Client: I have a nanobody, a single-domain antibody, aimed at the copper chaperone PCu(A)C from Chromatiaceae. The target chain, which may be one domain of the protein, is: MVSSDAAAADAATELDIATPYARAVPAGTPHSAAFMSITNQGTADRALVAATSPVAEAVELHTHQRDAGIMRMRQVERIELPAGTTVALAPGGLHLMLIGLSGALEADTTLPLTLTLDDGSQLELSVPVAAPVTGGSSPSAQ
The starting nanobody is: EVQLVESGGGLVQAGGSLRLSCVASGIEQVPDFMAWYRQPPGNERDWVATILGVKLYYADSVKGRFTVSRDNAKNTLYLQMNSLEPEDTATYYCWDTDRPIWGQGTLVTVSS

Here is the predicted structure of the unmutated complex.
């Protein structure tokens, strides 16, 4: 018998995570953000419903929404991952907020992060912490 | 191009109040995820407060004395500083975490 019916795969096994990173922030800062591209390689629509990290008190799912012409950052309960698509978690869009960091997020380190999908399956990541960028340097003369 | 400009600093006696402003230019509205930092003379920058949408977070050293608010019509983030102490003396910076960018800073001096 040719088995054509595979057991339904966990959502986590169908996802491809690309370019994950967390933002390094100045010392003593208890908040940061994490970003990534998530490709759903499966045939079923999925969703990211939770995230956790042992170095944060909470990780929240956020989006920017236009509401009456104003862009607002808003916590959401889920991030939809339609079958066969790539969803970007990027600055100015969907993202993960790290709340209550227990220690510094230093450049060139990694951040453990666990994603929970709508079927309860989990995907564990070791997320690089990006080097700090001093964009918008003070125009004051030195 | 996006720029942040802090203002409202100055010399104030201990127990006094100041209101700092951070005006965002080159963008239609002040970002939802912003923070205030301060750099005391001869020291590194320390986190003071964060606004994240409607949520506000404060360093323990300023809780109950400092308040962050936002005026989207003016593209401005505020830091209301009350019950100022000499230890609050620093250059205060606003920070847009999304780009990221710093403002130029505004000096606050609290005399004893």
């Amino acid at each position: 018998m040719v088995s054509s019916d595979a057991a339904a795969a966990d959502a986590a096994t169908e996802l491809d995570i690309a370019t994950p990173y967390a933002r390094a922030v100045p010392a003593g800062t208890p908040h940061s953000a994490a970003f990534m591209s998530i490709t759903n390689q499966g045939t079923a629509d999925r969703a990211l419903v939770a995230a956790t990290s042992p170095v944060a008190e909470a990780v929240e799912l956020h989006t920017h929404q236009r509401d009456a012409g104003i862009m607002r950052m808003r916590q959401v309960e889920r991030i939809e991952l339609p079958a066969g698509t790539t969803v970007a978690l990027a600055p100015g869009g969907l993202h993960l907020m790290l709340i209550g960091l227990s220690g510094a997020l230093e450049a060139d380190t990694t951040l453990p992060l666990t994603l929970t999908l709508d079927d309860g399956s989990q995907l564990e990541l070791s997320v690089p912490v990006a080097a700090p960028v001093t964009g918008g340097s003070s125009p004051s003369a030195q | 191009e996006v720029q942040l400009v802090e203002s409202g600093g100055g010399l104030v006696q201990a127990g006094g109040s100041l209101r700092l402003s951070c005006v965002a230019s080159g963008i239609e509205q002040v970002p939802d995820f912003m923070a205030w930092y301060r750099q005391p003379p001869g020291n590194e920058r320390d986190w003071v407060a964060t606004i994240l949408g409607v949520k506000l977070y404060y360093a323990d050293s300023v809780k109950g004395r400092f308040t962050v608010s936002r005026d989207n019509a003016k593209n401005t983030l505020y830091l209301q500083m009350n019950s100022l102490e000499p230890e609050d003396t620093a250059t205060y910076y606003c920070w847009d975490t999304d780009r990221p960018i710093w403002g130029q800073g505004t000096l606050v001096t609290v005399s004893s």
How does it sit on the target?

Consultant: All three of its loops are in play, with residues counted straight along each chain rather than by an antibody scheme. In the first loop, the binder's Gln29 lies over the target's Ile70 and Met71, Asp32 sits by Arg72 and Met73, and Phe33 rests on His31, Met73 and Met97. In the second, Thr50 and Tyr57 meet His31, Leu52 covers Met73 and Met97, and Lys55 pairs with Glu60. In the third, the backbones of Thr97 and Asp98 hydrogen-bond to Arg23, while Pro100 touches Val133. The framework residues Tyr37, Trp47 and Trp102 reach the target's Pro26 to Pro30 stretch. Everything here, structures and verdicts alike, is computed, not measured: each edit is judged on a predicted complex and how favorable its interface looks.

Client: Start with the first loop. Is there any binding benefit from aspartate 32 to histidine?

Consultant: None; it is a predicted liability, and the parent sequence stays as it is. Asp32 touches Arg72 and Met73, and its side chain hydrogen-bonds to the backbone of Met73. With His32 the model settles on no trustworthy placement, so no new contacts can be read. A likely reason is the loss of a negative charge beside the target's positive Arg72.

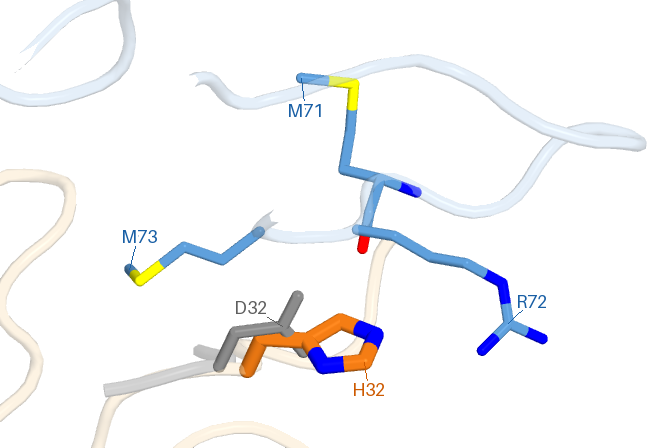
Aspartate 32 to histidine, near the target's Met71, Arg72 and Met73; the old side chain is gray, the new one orange and the target's residues blue. Only one of the repeated predictions is pictured each time, with dashes for its possible hydrogen bonds; the discussion ignores those that don't recur across predictions.

Client: Does tyrosine 57 to isoleucine undermine what the parent sequence already does well against the target?

Consultant: Yes, the prediction is that it undermines it, so Tyr57 stays. This second-loop tyrosine lies against the target's His31. Isoleucine gives no dependable pose in which to see a replacement contact. Isoleucine is greasy but not aromatic, and the missing ring may be what hurts beside a histidine.

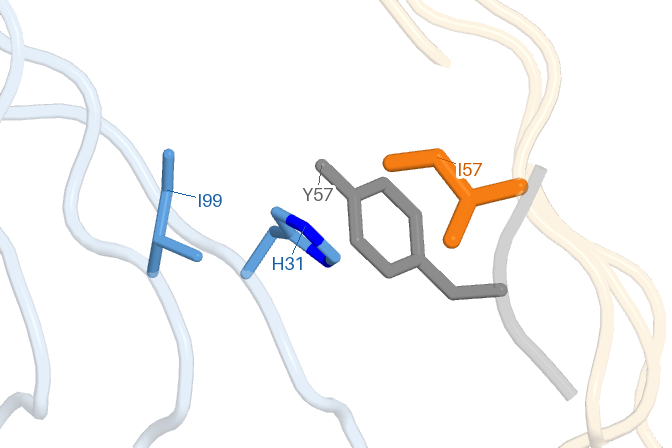
Tyrosine 57 to isoleucine, near the target's His31 and Ile99.

Client: In the third loop, would threonine 97 to glutamate be considered an affinity-maturing change?

Consultant: No, it is predicted to erode affinity, and the parent sequence is kept. Thr97 holds Arg23 through its backbone, not its side chain. The glutamate version has no reliable pose, so the fate of that bond is unknown. An acid near an arginine looks sensible on charge alone, and the contacts don't explain why it fails here.

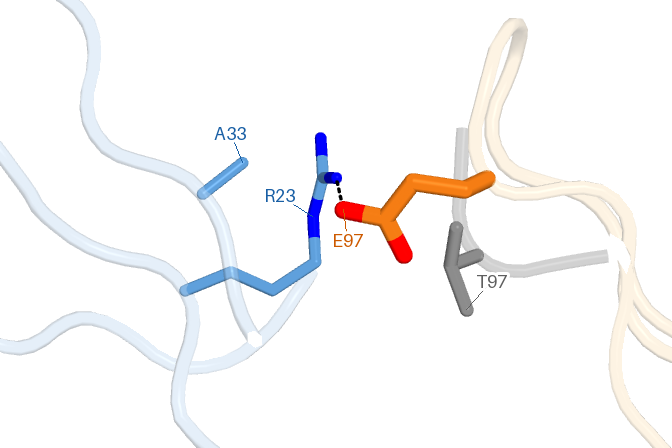
Threonine 97 to glutamate, near the target's Arg23 and Ala33.

Client: Does the proline 100 to aspartate candidate retain less affinity for the target than the parent sequence?

Consultant: No, it is predicted to hold more, so Asp100 is carried forward. Pro100 touches only Val133; Asp100 keeps that contact and adds Arg23. An acid near a positive arginine is a plausible source of the gain. Elsewhere, Asp98 now reaches Phe35, while Thr50 loses its hydrogen bond to His31 and Trp102 leaves Pro26. The edit is favored despite those losses.

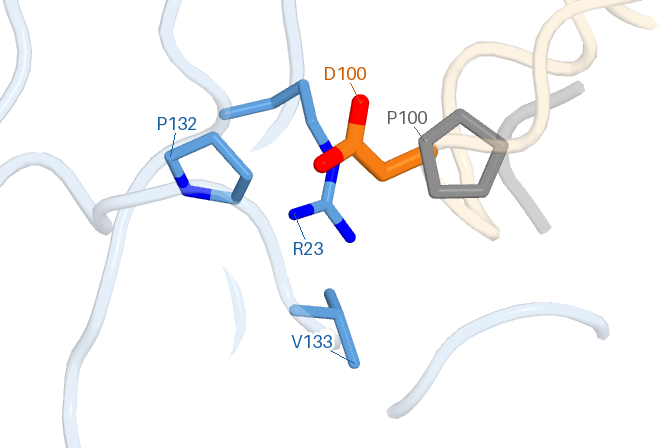
Proline 100 to aspartate, near the target's Arg23, Pro132 and Val133.

Client: With Asp100 in place, should I expect glycine 53 to leucine to boost binding?

Consultant: No, expect a decline, by the prediction; Gly53 stays. Glycine only grazes Met73 from the second loop, and leucine does cover that methionine more fully. But the whole pose shifts: Asp98 loses Phe35 and Asp100 loses Val133, though the Asp98 side chain gains a hydrogen bond to the backbone of Gly92. The added bulk probably costs more in the third loop than it earns on Met73.

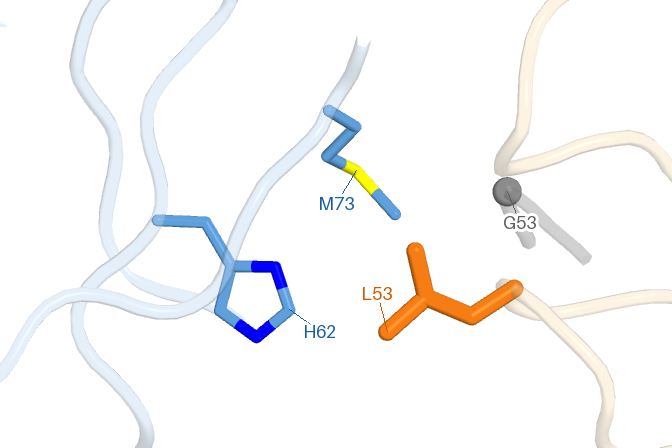
Glycine 53 to leucine, near the target's His62 and Met73.

Client: Could you assess whether tyrosine 57 to leucine makes this a better or a worse binder?

Consultant: A much worse binder, as modelled, and the parent sequence is unchanged. Tyr57 is still the residue lying on His31, and with leucine the model again finds no pose worth trusting. Like isoleucine, leucine offers grease without an aromatic ring, which fits the idea that His31 prefers the ring.

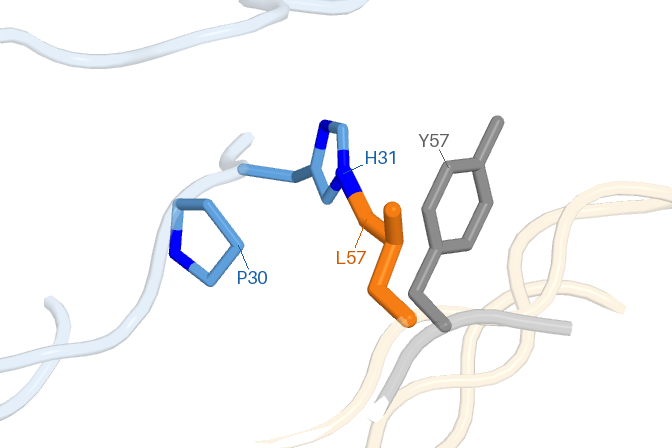
Tyrosine 57 to leucine, near the target's Pro30 and His31.

Client: Is there any binding benefit from lysine 55 to arginine?

Consultant: Yes, a predicted benefit, and Arg55 joins Asp100 in the parent sequence. Lys55 pairs with Glu60 in the starting design, but after the proline 100 edit it has no lasting contact with the target. Arg55 restores the salt bridge to Glu60. Both side chains are positive, so charge alone doesn't separate them; arginine's larger charged group may simply hold the acid more dependably.

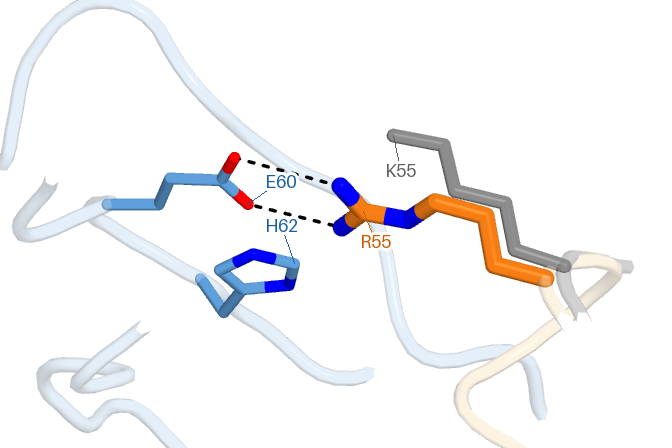
Lysine 55 to arginine, near the target's Glu60 and His62.

Client: Now that Arg55 is there, take tyrosine 57 to leucine again. Does it undermine what the parent sequence does well?

Consultant: Yes, it is still predicted to undermine it, though by a smaller margin than before, so Tyr57 remains. This time there is a pose to read: Leu57 does rest on His31, but neighboring Thr50 loses its own contact with that histidine. Touching His31 is therefore not enough, and the lost aromatic ring remains a reasonable suspect.

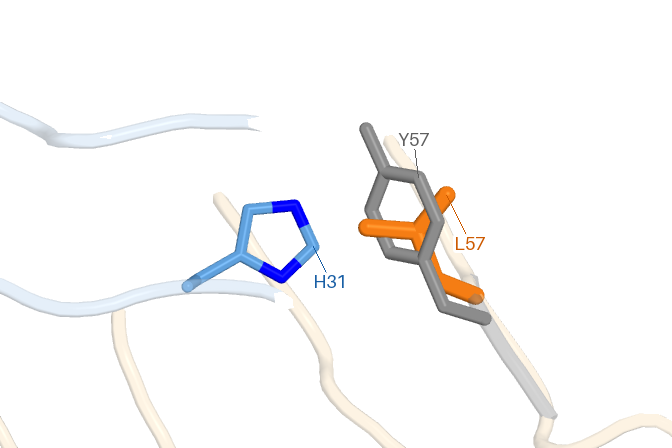
Tyrosine 57 to leucine on the parent carrying Arg55, near the target's His31.

Client: Would threonine 50 to arginine be considered an affinity-maturing change?

Consultant: No, it is predicted to erode affinity badly, and Thr50 is retained. Threonine is a small second-loop residue resting on His31. Arginine leaves the model without a credible pose, so its contacts are unknown. The likely trouble is size: a long, charged side chain in a spot occupied by a small one.

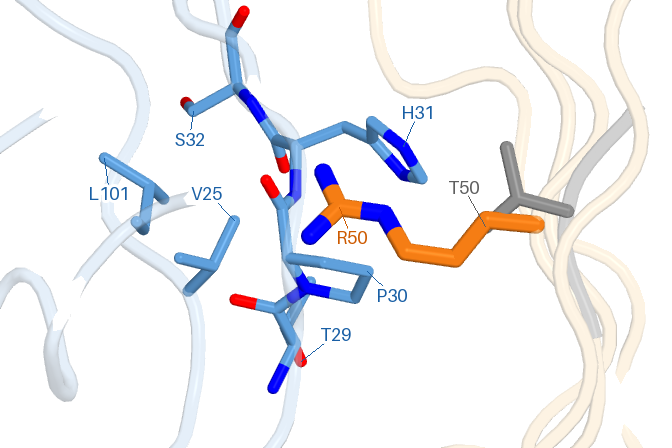
Threonine 50 to arginine, laid onto the earlier design's pose, near the target's Val25, Thr29, Pro30, His31, Ser32 and Leu101.

Client: Does the arginine 99 to tryptophan candidate retain less affinity than the parent sequence?

Consultant: Yes, it is predicted to retain less, so Arg99 stays. In the third loop, Arg99 makes only slight contact with Arg23, Pro91 and Gly92. Trp99 settles more firmly on Gly92, and it also removes a positive charge near the target's own arginine. Both changes sound helpful, so the contacts leave the poorer result unexplained.

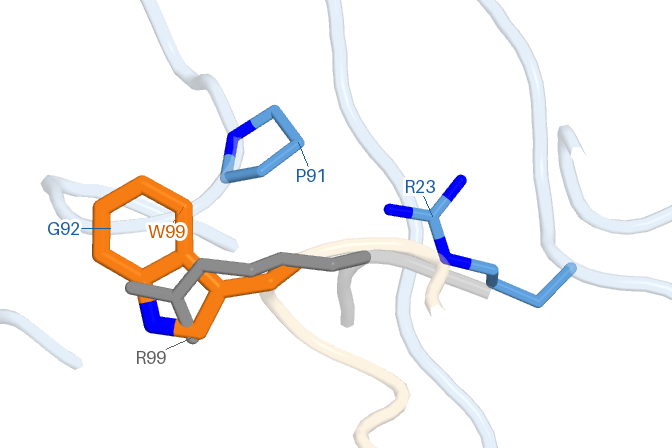
Arginine 99 to tryptophan, near the target's Arg23, Pro91 and Gly92.

Client: Should I expect threonine 97 to alanine to boost binding?

Consultant: No, expect a steep decline in the prediction; the parent sequence keeps Thr97. The threonine's backbone hydrogen bond to Arg23 disappears, leaving Ala97 with only a glancing touch on that arginine. Alanine has a backbone too, so the bond isn't ruled out by chemistry. The contacts show what is lost, but not why so small a trim loses it.

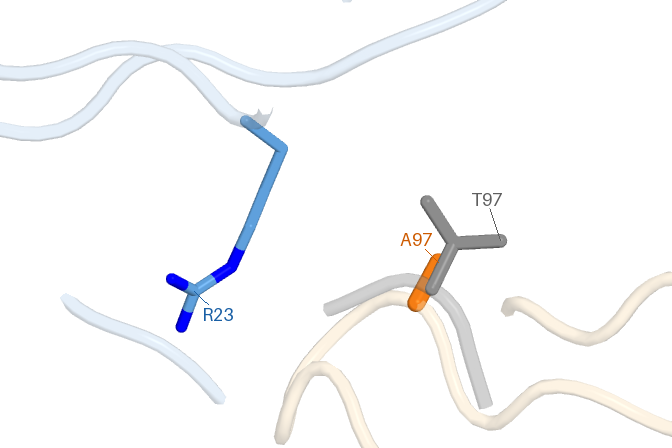
Threonine 97 to alanine, near the target's Arg23.

Client: Could you assess whether arginine 55 to aspartate gives a better or a worse binder?

Consultant: A worse binder, by the model's reckoning, and Arg55 stays. The arginine forms a salt bridge with the target's Glu60; Asp55 makes no lasting contact. The inference is simple: the edit swaps a positive charge for a negative one opposite an acid, turning attraction into repulsion.

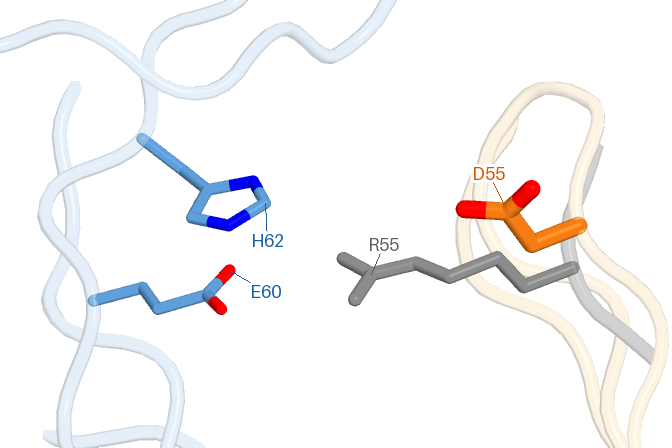
Arginine 55 to aspartate, near the target's Glu60 and His62.

Client: Back in the first loop, is there any binding benefit from phenylalanine 33 to glycine?

Consultant: None; it is a severe predicted liability, and Phe33 is kept. In the parent sequence the phenylalanine covers His31, Ser32, Met73 and Met97. Glycine has no side chain to cover anything, and the model no longer places the binder with confidence. Losing that broad greasy contact is the probable cause.

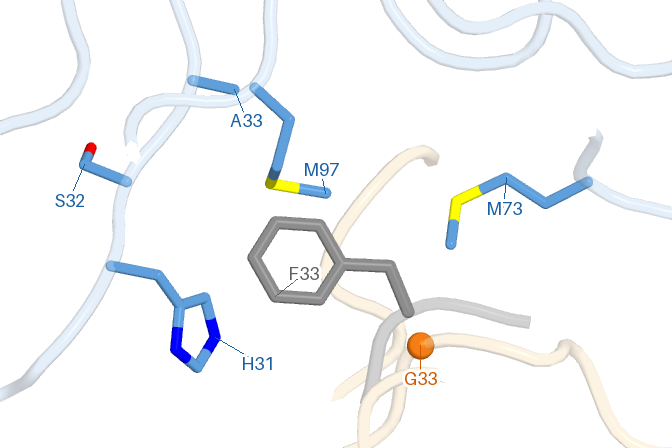
Phenylalanine 33 to glycine, near the target's His31, Ser32, Ala33, Met73 and Met97.

Client: Does tyrosine 57 to arginine undermine what the parent sequence already does well?

Consultant: Yes, and heavily, according to the prediction, so the parent sequence stands. Tyr57 lies on His31; Arg57 yields no dependable pose. Arginine is long and polar but lacks an aromatic ring, as do isoleucine and leucine. That shared lack is the simplest inference that covers every edit tried at 57.

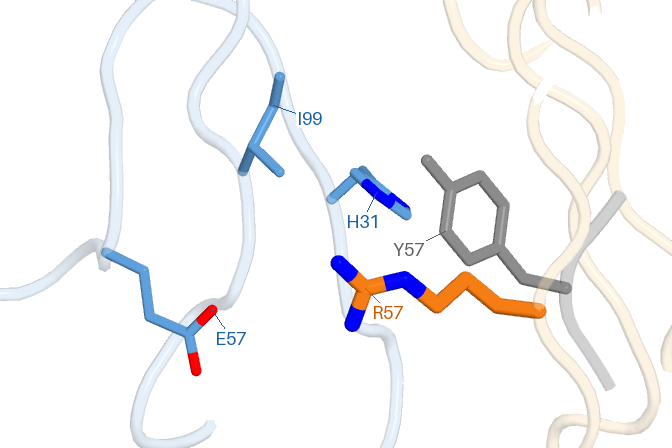
Tyrosine 57 to arginine, near the target's His31, Glu57 and Ile99.

Client: Would leucine 52 to tryptophan be considered an affinity-maturing change?

Consultant: No, a large loss of affinity is predicted, and Leu52 remains. Leucine covers Met73 and Met97 from the second loop. Tryptophan is also greasy, yet the model can't place it reliably. Bulk is the likelier problem: the space that suits a leucine may not admit a double ring.

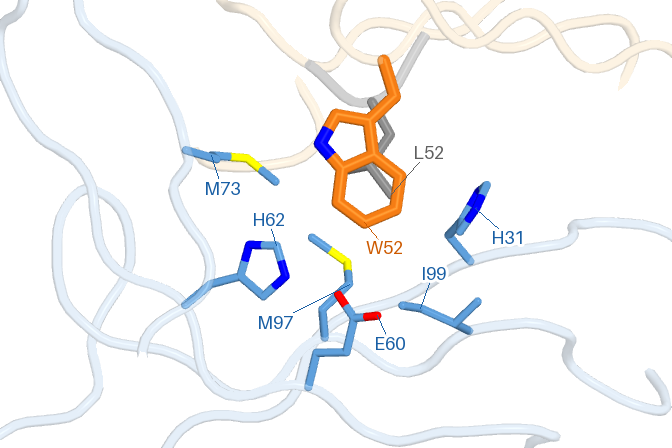
Leucine 52 to tryptophan, near the target's His31, Glu60, His62, Met73, Met97 and Ile99.

Client: Does the aspartate 98 to leucine candidate retain less affinity than the parent sequence?

Consultant: No, it is predicted to hold far more, and Leu98 is carried forward. The backbone hydrogen bond to Arg23 survives the edit. What changes is the side chain's company: Asp98 lies against Pro91, while Leu98 lies against Phe35 and His95. A greasy side chain plausibly suits that largely aromatic patch better than a charged one. Elsewhere, Asp32 gains a salt bridge with Arg72 and Trp95 reaches Pro26, while Phe33 gives up Ser32.

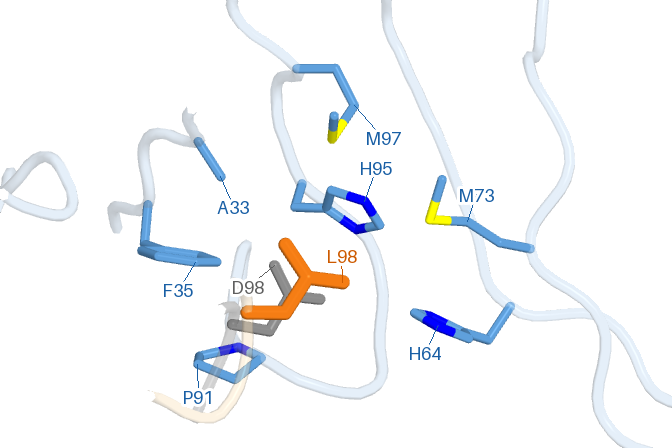
Aspartate 98 to leucine, near the target's Ala33, Phe35, His64, Met73, Pro91, His95 and Met97.

Client: Should I expect proline 31 to leucine to boost binding?

Consultant: No, expect a decline, as predicted; Pro31 stays. Neither residue has a lasting contact with the target, so any effect is indirect. Nearby, Val30 gains a backbone-to-backbone hydrogen bond with Met71 and a contact with Arg72. Against that, Glu28 loses its salt bridge with Arg66 and Trp95 loses Pro26. Those losses may outweigh the gains, perhaps because leucine is less rigid than proline.

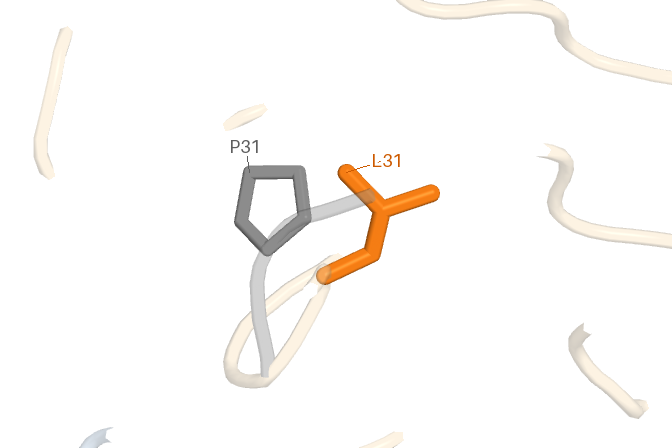
Proline 31 to leucine, with no target residue close enough to be drawn.

Client: Which design comes out best overall, then?

Consultant: The parent sequence carrying Asp100, Arg55 and Leu98, which is predicted to be far better than the starting design: EVQLVESGGGLVQAGGSLRLSCVASGIEQVPDFMAWYRQPPGNERDWVATILGVRLYYADSVKGRFTVSRDNAKNTLYLQMNSLEPEDTATYYCWDTLRDIWGQGTLVTVSS

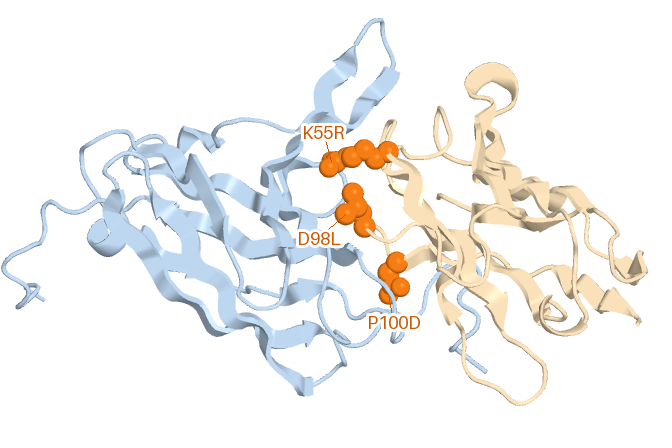
The whole final complex, with the target pale blue, the binder pale orange, and the side chains that differ from the start shown as orange spheres.

Client: What does this target want from a binder?

Consultant: The predictions favor matching each patch in kind. Over Met73 and Met97 they favor greasy side chains that fit: phenylalanine at 33, not glycine, and leucine at 52, not tryptophan. At His31 they favor an aromatic tyrosine at 57, since isoleucine, leucine and arginine all fare worse, with a small threonine at 50 rather than arginine.

Charge should oppose charge. Arginine at 55 suits Glu60 better than lysine and much better in kind than aspartate. Aspartate at 32 suits Arg72 and the Met73 backbone better than histidine. Aspartate at 100 is favored over proline; in the final model it touches Arg23 and Pro132, and its side chain hydrogen-bonds to the backbone of Val133.

Charge matching isn't a universal rule, though. At 98, leucine against Phe35 and His95 is strongly favored over aspartate, while the backbone still holds Arg23. At 97, keep threonine: glutamate and alanine both lose, for reasons the contacts leave open. Arginine at 99 is favored over tryptophan, also without a clear reason.

Avoid adding bulk at Gly53 or replacing Pro31, where leucine disturbs contacts elsewhere. Tyr37, Trp47 and Trp95 also touch the target's Pro26 region in the final model, but no edit tests them, so their importance is unproven. One loose end is the binder's Arg70, which sits near the target's Arg72 with the same charge. Whether any of these designs really binds is still unknown.